User: The target is a bacterial GatB/YqeY domain-containing protein.

Target sequence: MFDQIQNDMKTALKNGEKIKANTLRLLISKLKNKAIEVGSSLDEKQILQVIQKTAKQHKESIRMYKDGNREDLVKQEQAELDIVEEYLPSMMSEEEVNTVVESIIQETGATTMADFGKVMPQVMKKGAGKIDGSIAQSILKSKLS

Starting minibinder: SYEFVLAVVASPNPTPEEISMAKKELFSWFDDLEKQIDVKFARLLALKKAGKKDDDPAVKELKAELYRLARQLKENIILLIKLQ

All structures and outcomes here are computed predictions, with no experiment to confirm them. What does the binder change Phe41Gln do?

Advisor: It scores below the starting design. Phe41, on the binder's second helix, rests against the target's Ala35, Ile36 and Ser40. With glutamine, the prediction cannot place the binder reliably, perhaps because a polar amide covers this largely nonpolar patch poorly.

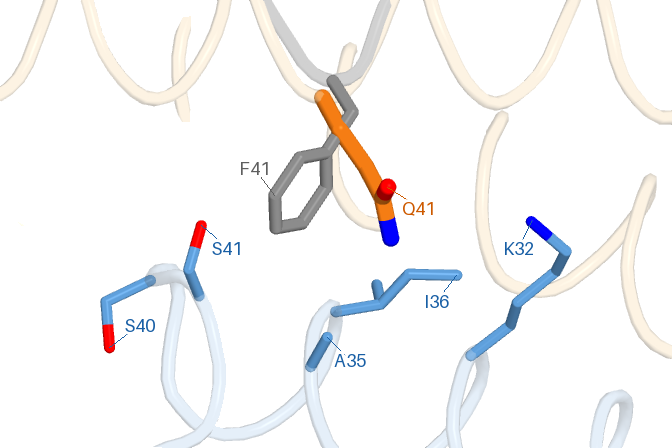
Phe41Gln overlaid on the earlier pose near target Ala35, Ile36 and Ser40, with the old side chain gray, the new one orange and target residues blue. These views use one predicted model apiece and draw its polar contacts as dashes; the text counts only contacts that most of the models share.

User: What about Leu66Val, on the third helix?

Advisor: The calculation disfavors it. Leu66 touches target Ile36, and the valine candidate has no dependable docking position. Valine is also hydrophobic, but it may be too short to reach that residue.

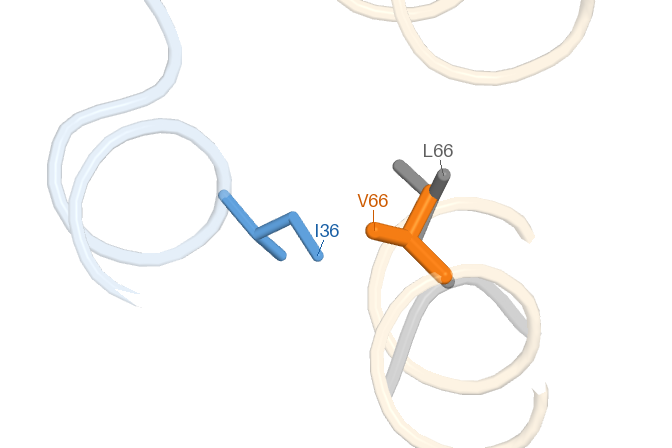
Leu66Val overlaid on the earlier pose, beside target Ile36.

User: How does Phe41Tyr fare?

Advisor: Predicted affinity falls. Tyrosine keeps the ring that meets target Ala35, Ile36 and Ser40, yet the binder's placement becomes uncertain. The added hydroxyl may lack room or a hydrogen-bonding partner.

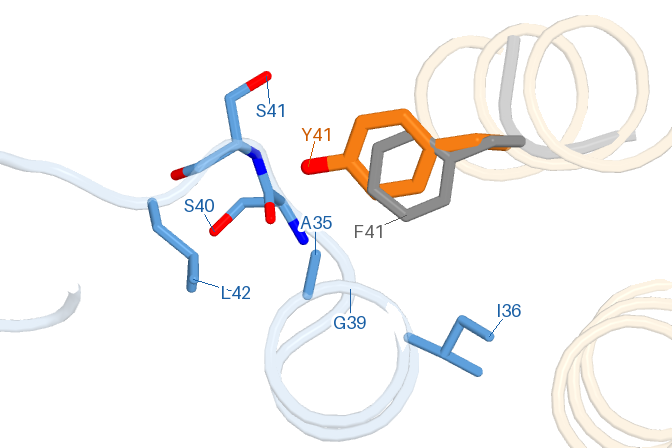
Phe41Tyr superimposed on the earlier pose, near target Ala35, Ile36 and Ser40.

User: And Phe41Arg?

Advisor: This candidate scores below the start. No trustworthy arrangement replaces the phenylalanine's contacts, plausibly because a charged group is costly to bury against target Ala35 and Ile36.

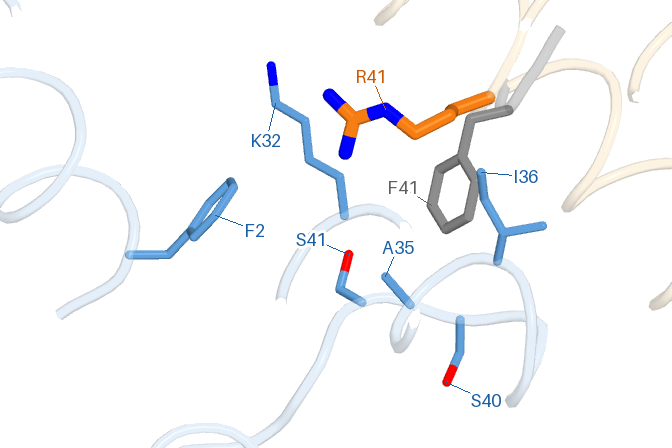
Phe41Arg with target Lys32, Ala35, Ile36 and Ser40.

User: What happens with Phe41Ala?

Advisor: It is disfavored, and the complex is again poorly defined. A methyl group probably cannot cover the target surface from Ala35 to Ser40 as the ring does, which suggests that size matters along with nonpolar character.

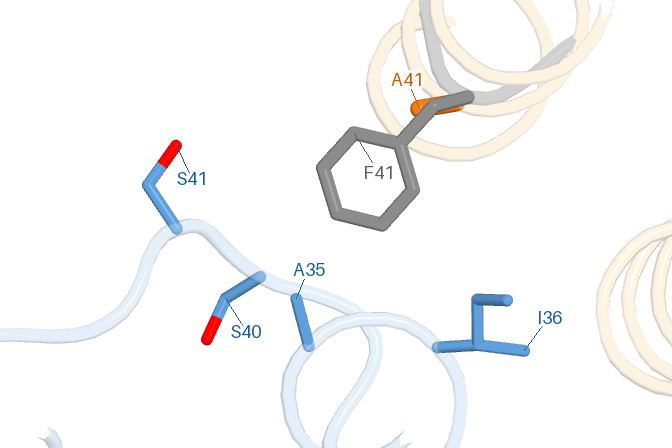
Phe41Ala laid onto the earlier pose, with target Ala35, Ile36, Ser40 and Ser41.

User: What does Phe30Ile do, earlier in the second helix?

Advisor: Predicted affinity is about unchanged, so Phe30 stays. Its ring lies against target Met9 and Arg25, whereas isoleucine finds no lasting partner. New hydrogen bonds may compensate: one from binder Lys63 to the backbone of target Ile36, another from the backbone of binder Gln84 to target Lys18.

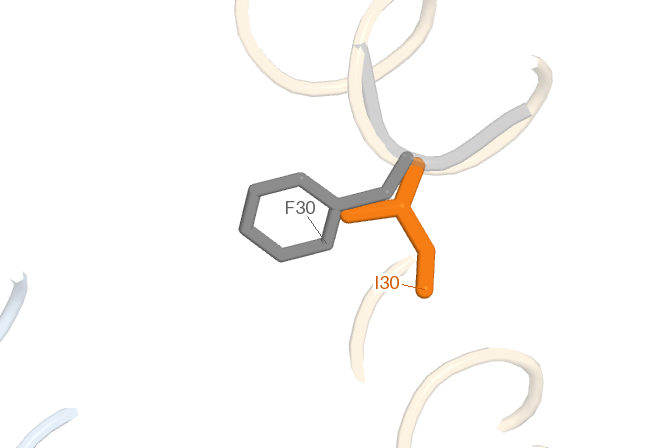
Phe30Ile with the old binder laid onto the new pose and no target residue near enough to draw.

User: And Phe27Lys, a turn away?

Advisor: The calculation disfavors this change. Phe27 makes a hydrophobic contact with target Leu13, and with lysine the binding arrangement is unresolved. A charged side chain is probably a poor partner for that leucine.

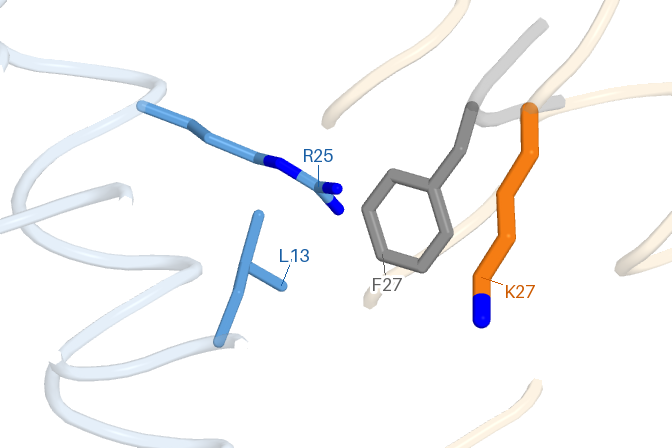
Phe27Lys with target Leu13 and Arg25.

User: How does Leu45Val compare?

Advisor: It scores far above the start and becomes the working design. Leu45, on the second helix, leans on target Ser40, while valine only grazes Gly39 and Ser40 in that target loop. Elsewhere, binder Gln84 gains contact with target Gly16 and hydrogen-bonds through its backbone to target Lys18. The shorter side chain may let the whole binder settle more comfortably.

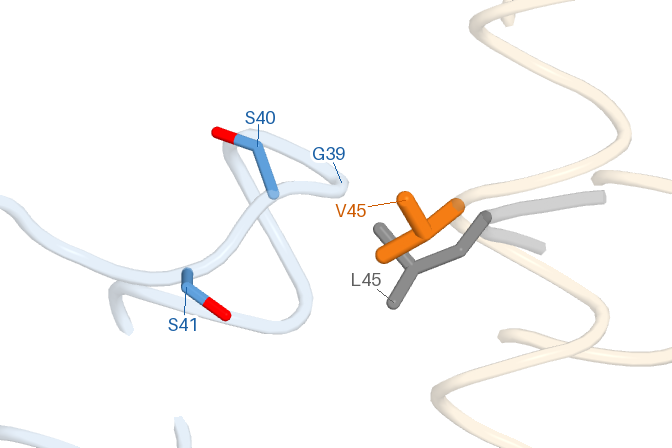
Leu45Val beside target Gly39, Ser40 and Ser41.

User: What does Asp31Gln do on that background?

Advisor: It scores about level with the working design and is not kept. Asp31, on the second helix, only brushes target Lys10, and glutamine makes no consistent contact. Binder Phe27 loses target Leu13 and Lys14, and binder Ile77 also loses Leu13, at no evident net cost.

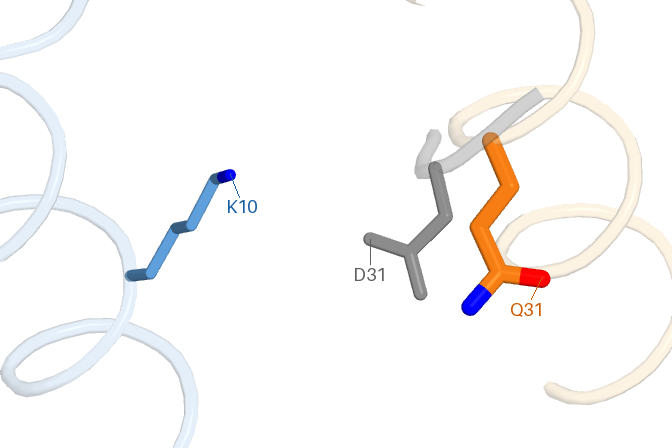
Asp31Gln near target Lys10.

User: What about Tyr67Asn?

Advisor: Predicted affinity falls sharply. Tyr67, on the third helix, lies across target Asn33 and Ile36, and with asparagine the binder cannot be placed with confidence. A small amide likely cannot replace the broad face of the ring.

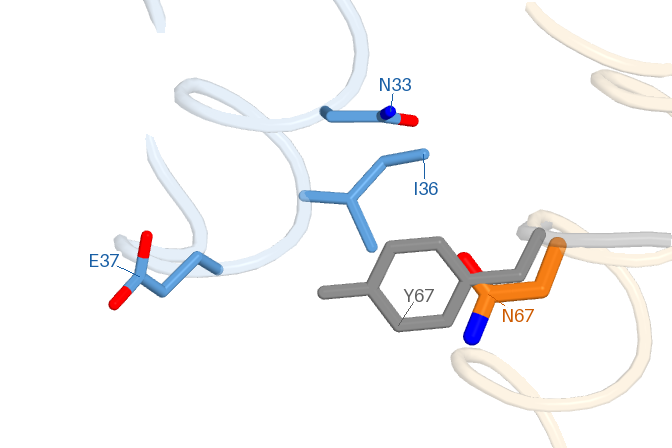
Tyr67Asn overlaid on the earlier pose, with target Asn33, Ile36 and Glu37.

User: And Tyr67Trp?

Advisor: This one scores below the working design. Tryptophan keeps the contacts with target Asn33 and Ile36 and adds Glu37, but binder Leu73 parts from target Lys32. The larger ring may disturb the fit farther along the helix.

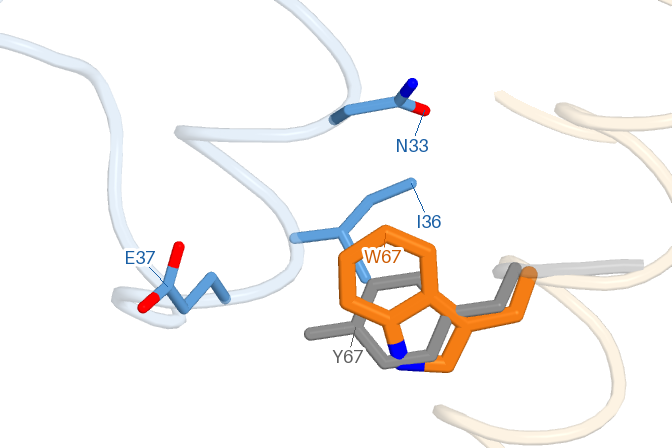
Tyr67Trp near target Asn33, Ile36 and Glu37, with the old binder laid onto the new pose.

User: How does Phe30Leu do?

Advisor: The calculation has no clear preference, and phenylalanine is retained. In the working design Phe30 touches target Met9 and Lys10, while leucine holds no stable contact. Those ring contacts therefore seem to contribute little.

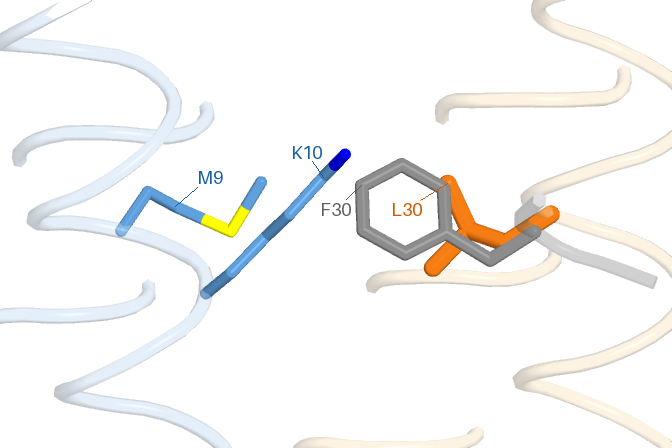
Phe30Leu with target Met9 and Lys10.

User: What is the effect of Tyr67Val?

Advisor: It is strongly disfavored. Without the ring against target Asn33 and Ile36, no reliable complex emerges. Nonpolar valine and polar asparagine both cost more than tryptophan, which points to a need for an aromatic surface.

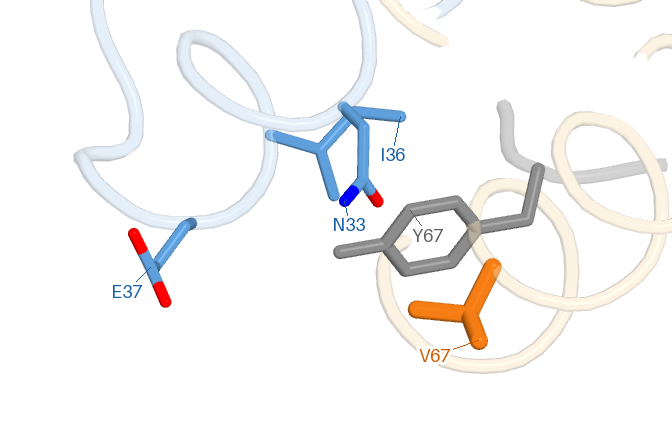
Tyr67Val with target Asn33, Ile36 and Glu37.

User: What about Phe30Ile, now with Val45 present?

Advisor: Predicted affinity again holds about steady, and the change is not adopted. Isoleucine gives up the contacts with target Met9 and Lys10. Binder Lys48 gains target Gly39, while binder Phe27 loses target Lys14 and binder Ile77 loses target Met9 and Leu13. The interface appears able to absorb these adjustments.

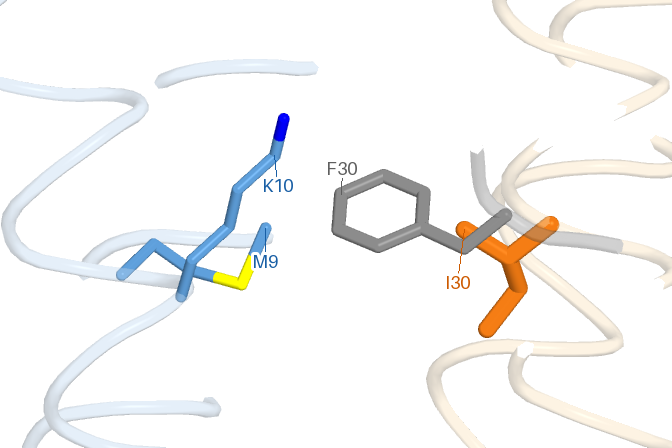
Phe30Ile beside target Met9 and Lys10.

User: And Ala70Val, on the third helix?

Advisor: The calculation strongly favors it, and it joins Val45 in the working design. Alanine scarcely reaches target Asn33, whereas valine nestles against target Ser29 and Lys32, probably filling a gap with its extra methyl groups. Binder Phe41 picks up contact with target Ile36, and binder Lys74 meets target Ser29 and hydrogen-bonds through its backbone to target Arg25. These gains seem to outweigh binder Phe27 losing target Lys14 and binder Gln84 losing its packing with target Gly16 and Lys18.

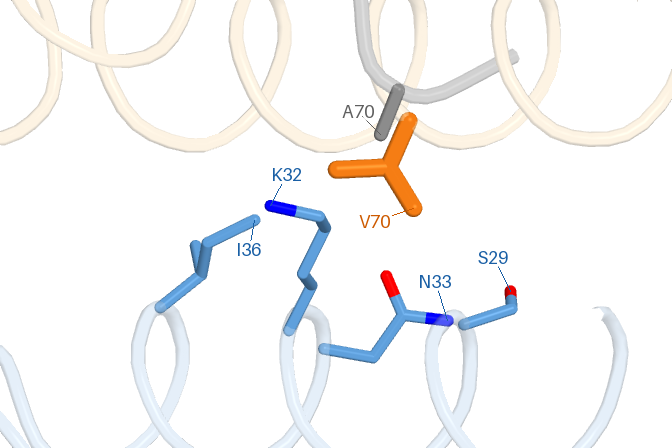
Ala70Val among target Ser29, Lys32, Asn33 and Ile36.

User: What does Lys63Glu do?

Advisor: It scores far below the working design. Lys63, on the third helix, touches target Ile36 and hydrogen-bonds to the backbone of target Glu37. Glutamate keeps only the Ile36 contact, presumably because it cannot donate that bond and may be repelled by Glu37. Also lost are the salt bridge from binder Glu34 to target Lys10, the contact of binder Leu44 with target Gly39, and the backbone hydrogen bond from binder Lys74 to target Arg25.

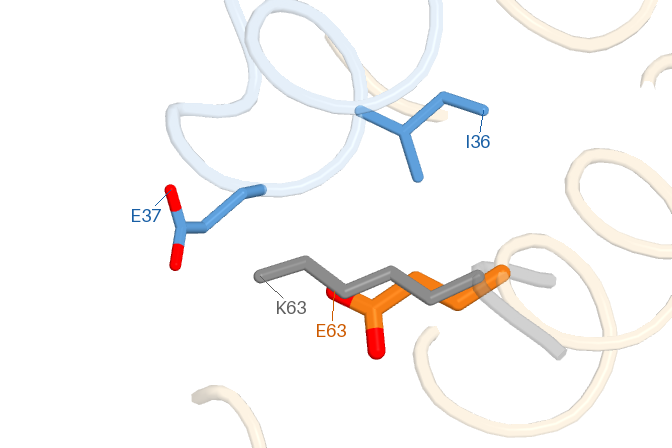
Lys63Glu beside target Ile36 and Glu37.

User: How about Ile78Asn?

Advisor: Predicted affinity rises, so the working design takes on this change too. Both side chains sit against target Arg25 from late in the third helix, so the contacts do not explain the gain. A polar amide may simply suit the surroundings of a charged arginine better.

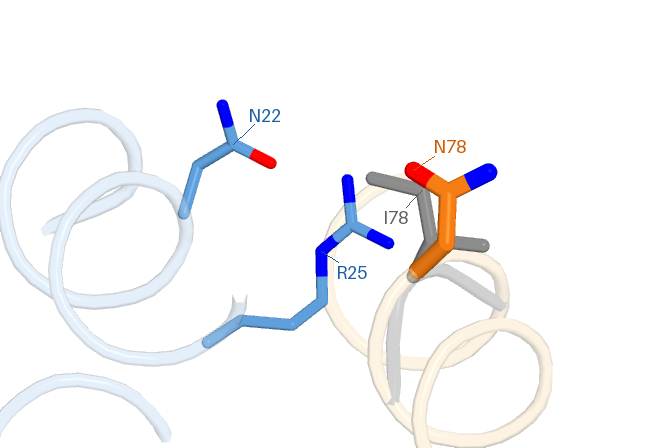
Ile78Asn near target Asn22 and Arg25.

User: And Phe30Arg?

Advisor: This candidate is heavily disfavored. Arginine keeps no regular contact where phenylalanine meets target Met9 and Lys10, and the binder shifts position. Binder Glu34 loses its salt bridge to target Lys10, binder Lys74 leaves target Ser29, and binder Gln84 loses its hydrogen bond to the backbone of target Leu13. Since isoleucine and leucine are tolerated in earlier designs, the likely problem is positive charge near target Lys10 and Arg25, more than loss of the ring.

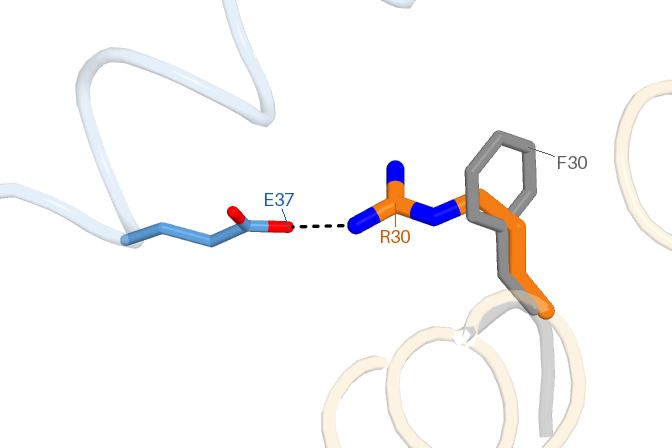
Phe30Arg with target Glu37, the old binder laid onto the new pose.

User: Which design comes out best overall?

Advisor: The one carrying Leu45Val/Ala70Val/Ile78Asn, which scores far above the start and has a confidently predicted interface.

Final sequence: SYEFVLAVVASPNPTPEEISMAKKELFSWFDDLEKQIDVKFARLVALKKAGKKDDDPAVKELKAELYRLVRQLKENINLLIKLQ

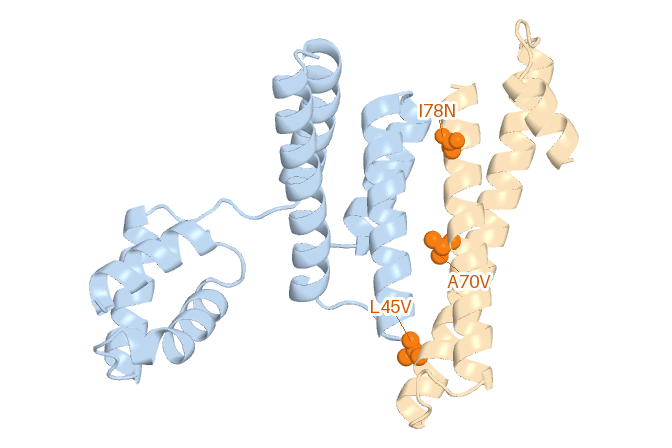
The whole final complex, with the target pale blue, the binder pale orange and the side chains changed by Leu45Val/Ala70Val/Ile78Asn as orange spheres.

User: What does this target want from a binder?

Advisor: The predictions favor a closely fitted, largely nonpolar cluster around target Ile36. On the binder, that means phenylalanine at 41, leucine at 66 and tyrosine at 67, with lysine at 63 also bonding to the backbone of target Glu37. They also favor compact valine at 45 beside the target loop, valine at 70 to reach target Ser29 and Lys32, and asparagine at 78 beside target Arg25.

The modelled interface extends through the salt bridge from binder Glu34 to target Lys10 and through binder Leu73, Lys74, Ile77, Leu80, Ile81 and Gln84, though no candidate changes these directly. Binder position 30 tolerates leucine or isoleucine, and 31 tolerates glutamine.

The calculation argues against replacing binder Phe41, even with tyrosine, against shortening Leu66, and against enlarging or especially shrinking Tyr67. It also disfavors glutamate at 63, and lysine at 27 or arginine at 30, where positive charge would replace a hydrophobic contact.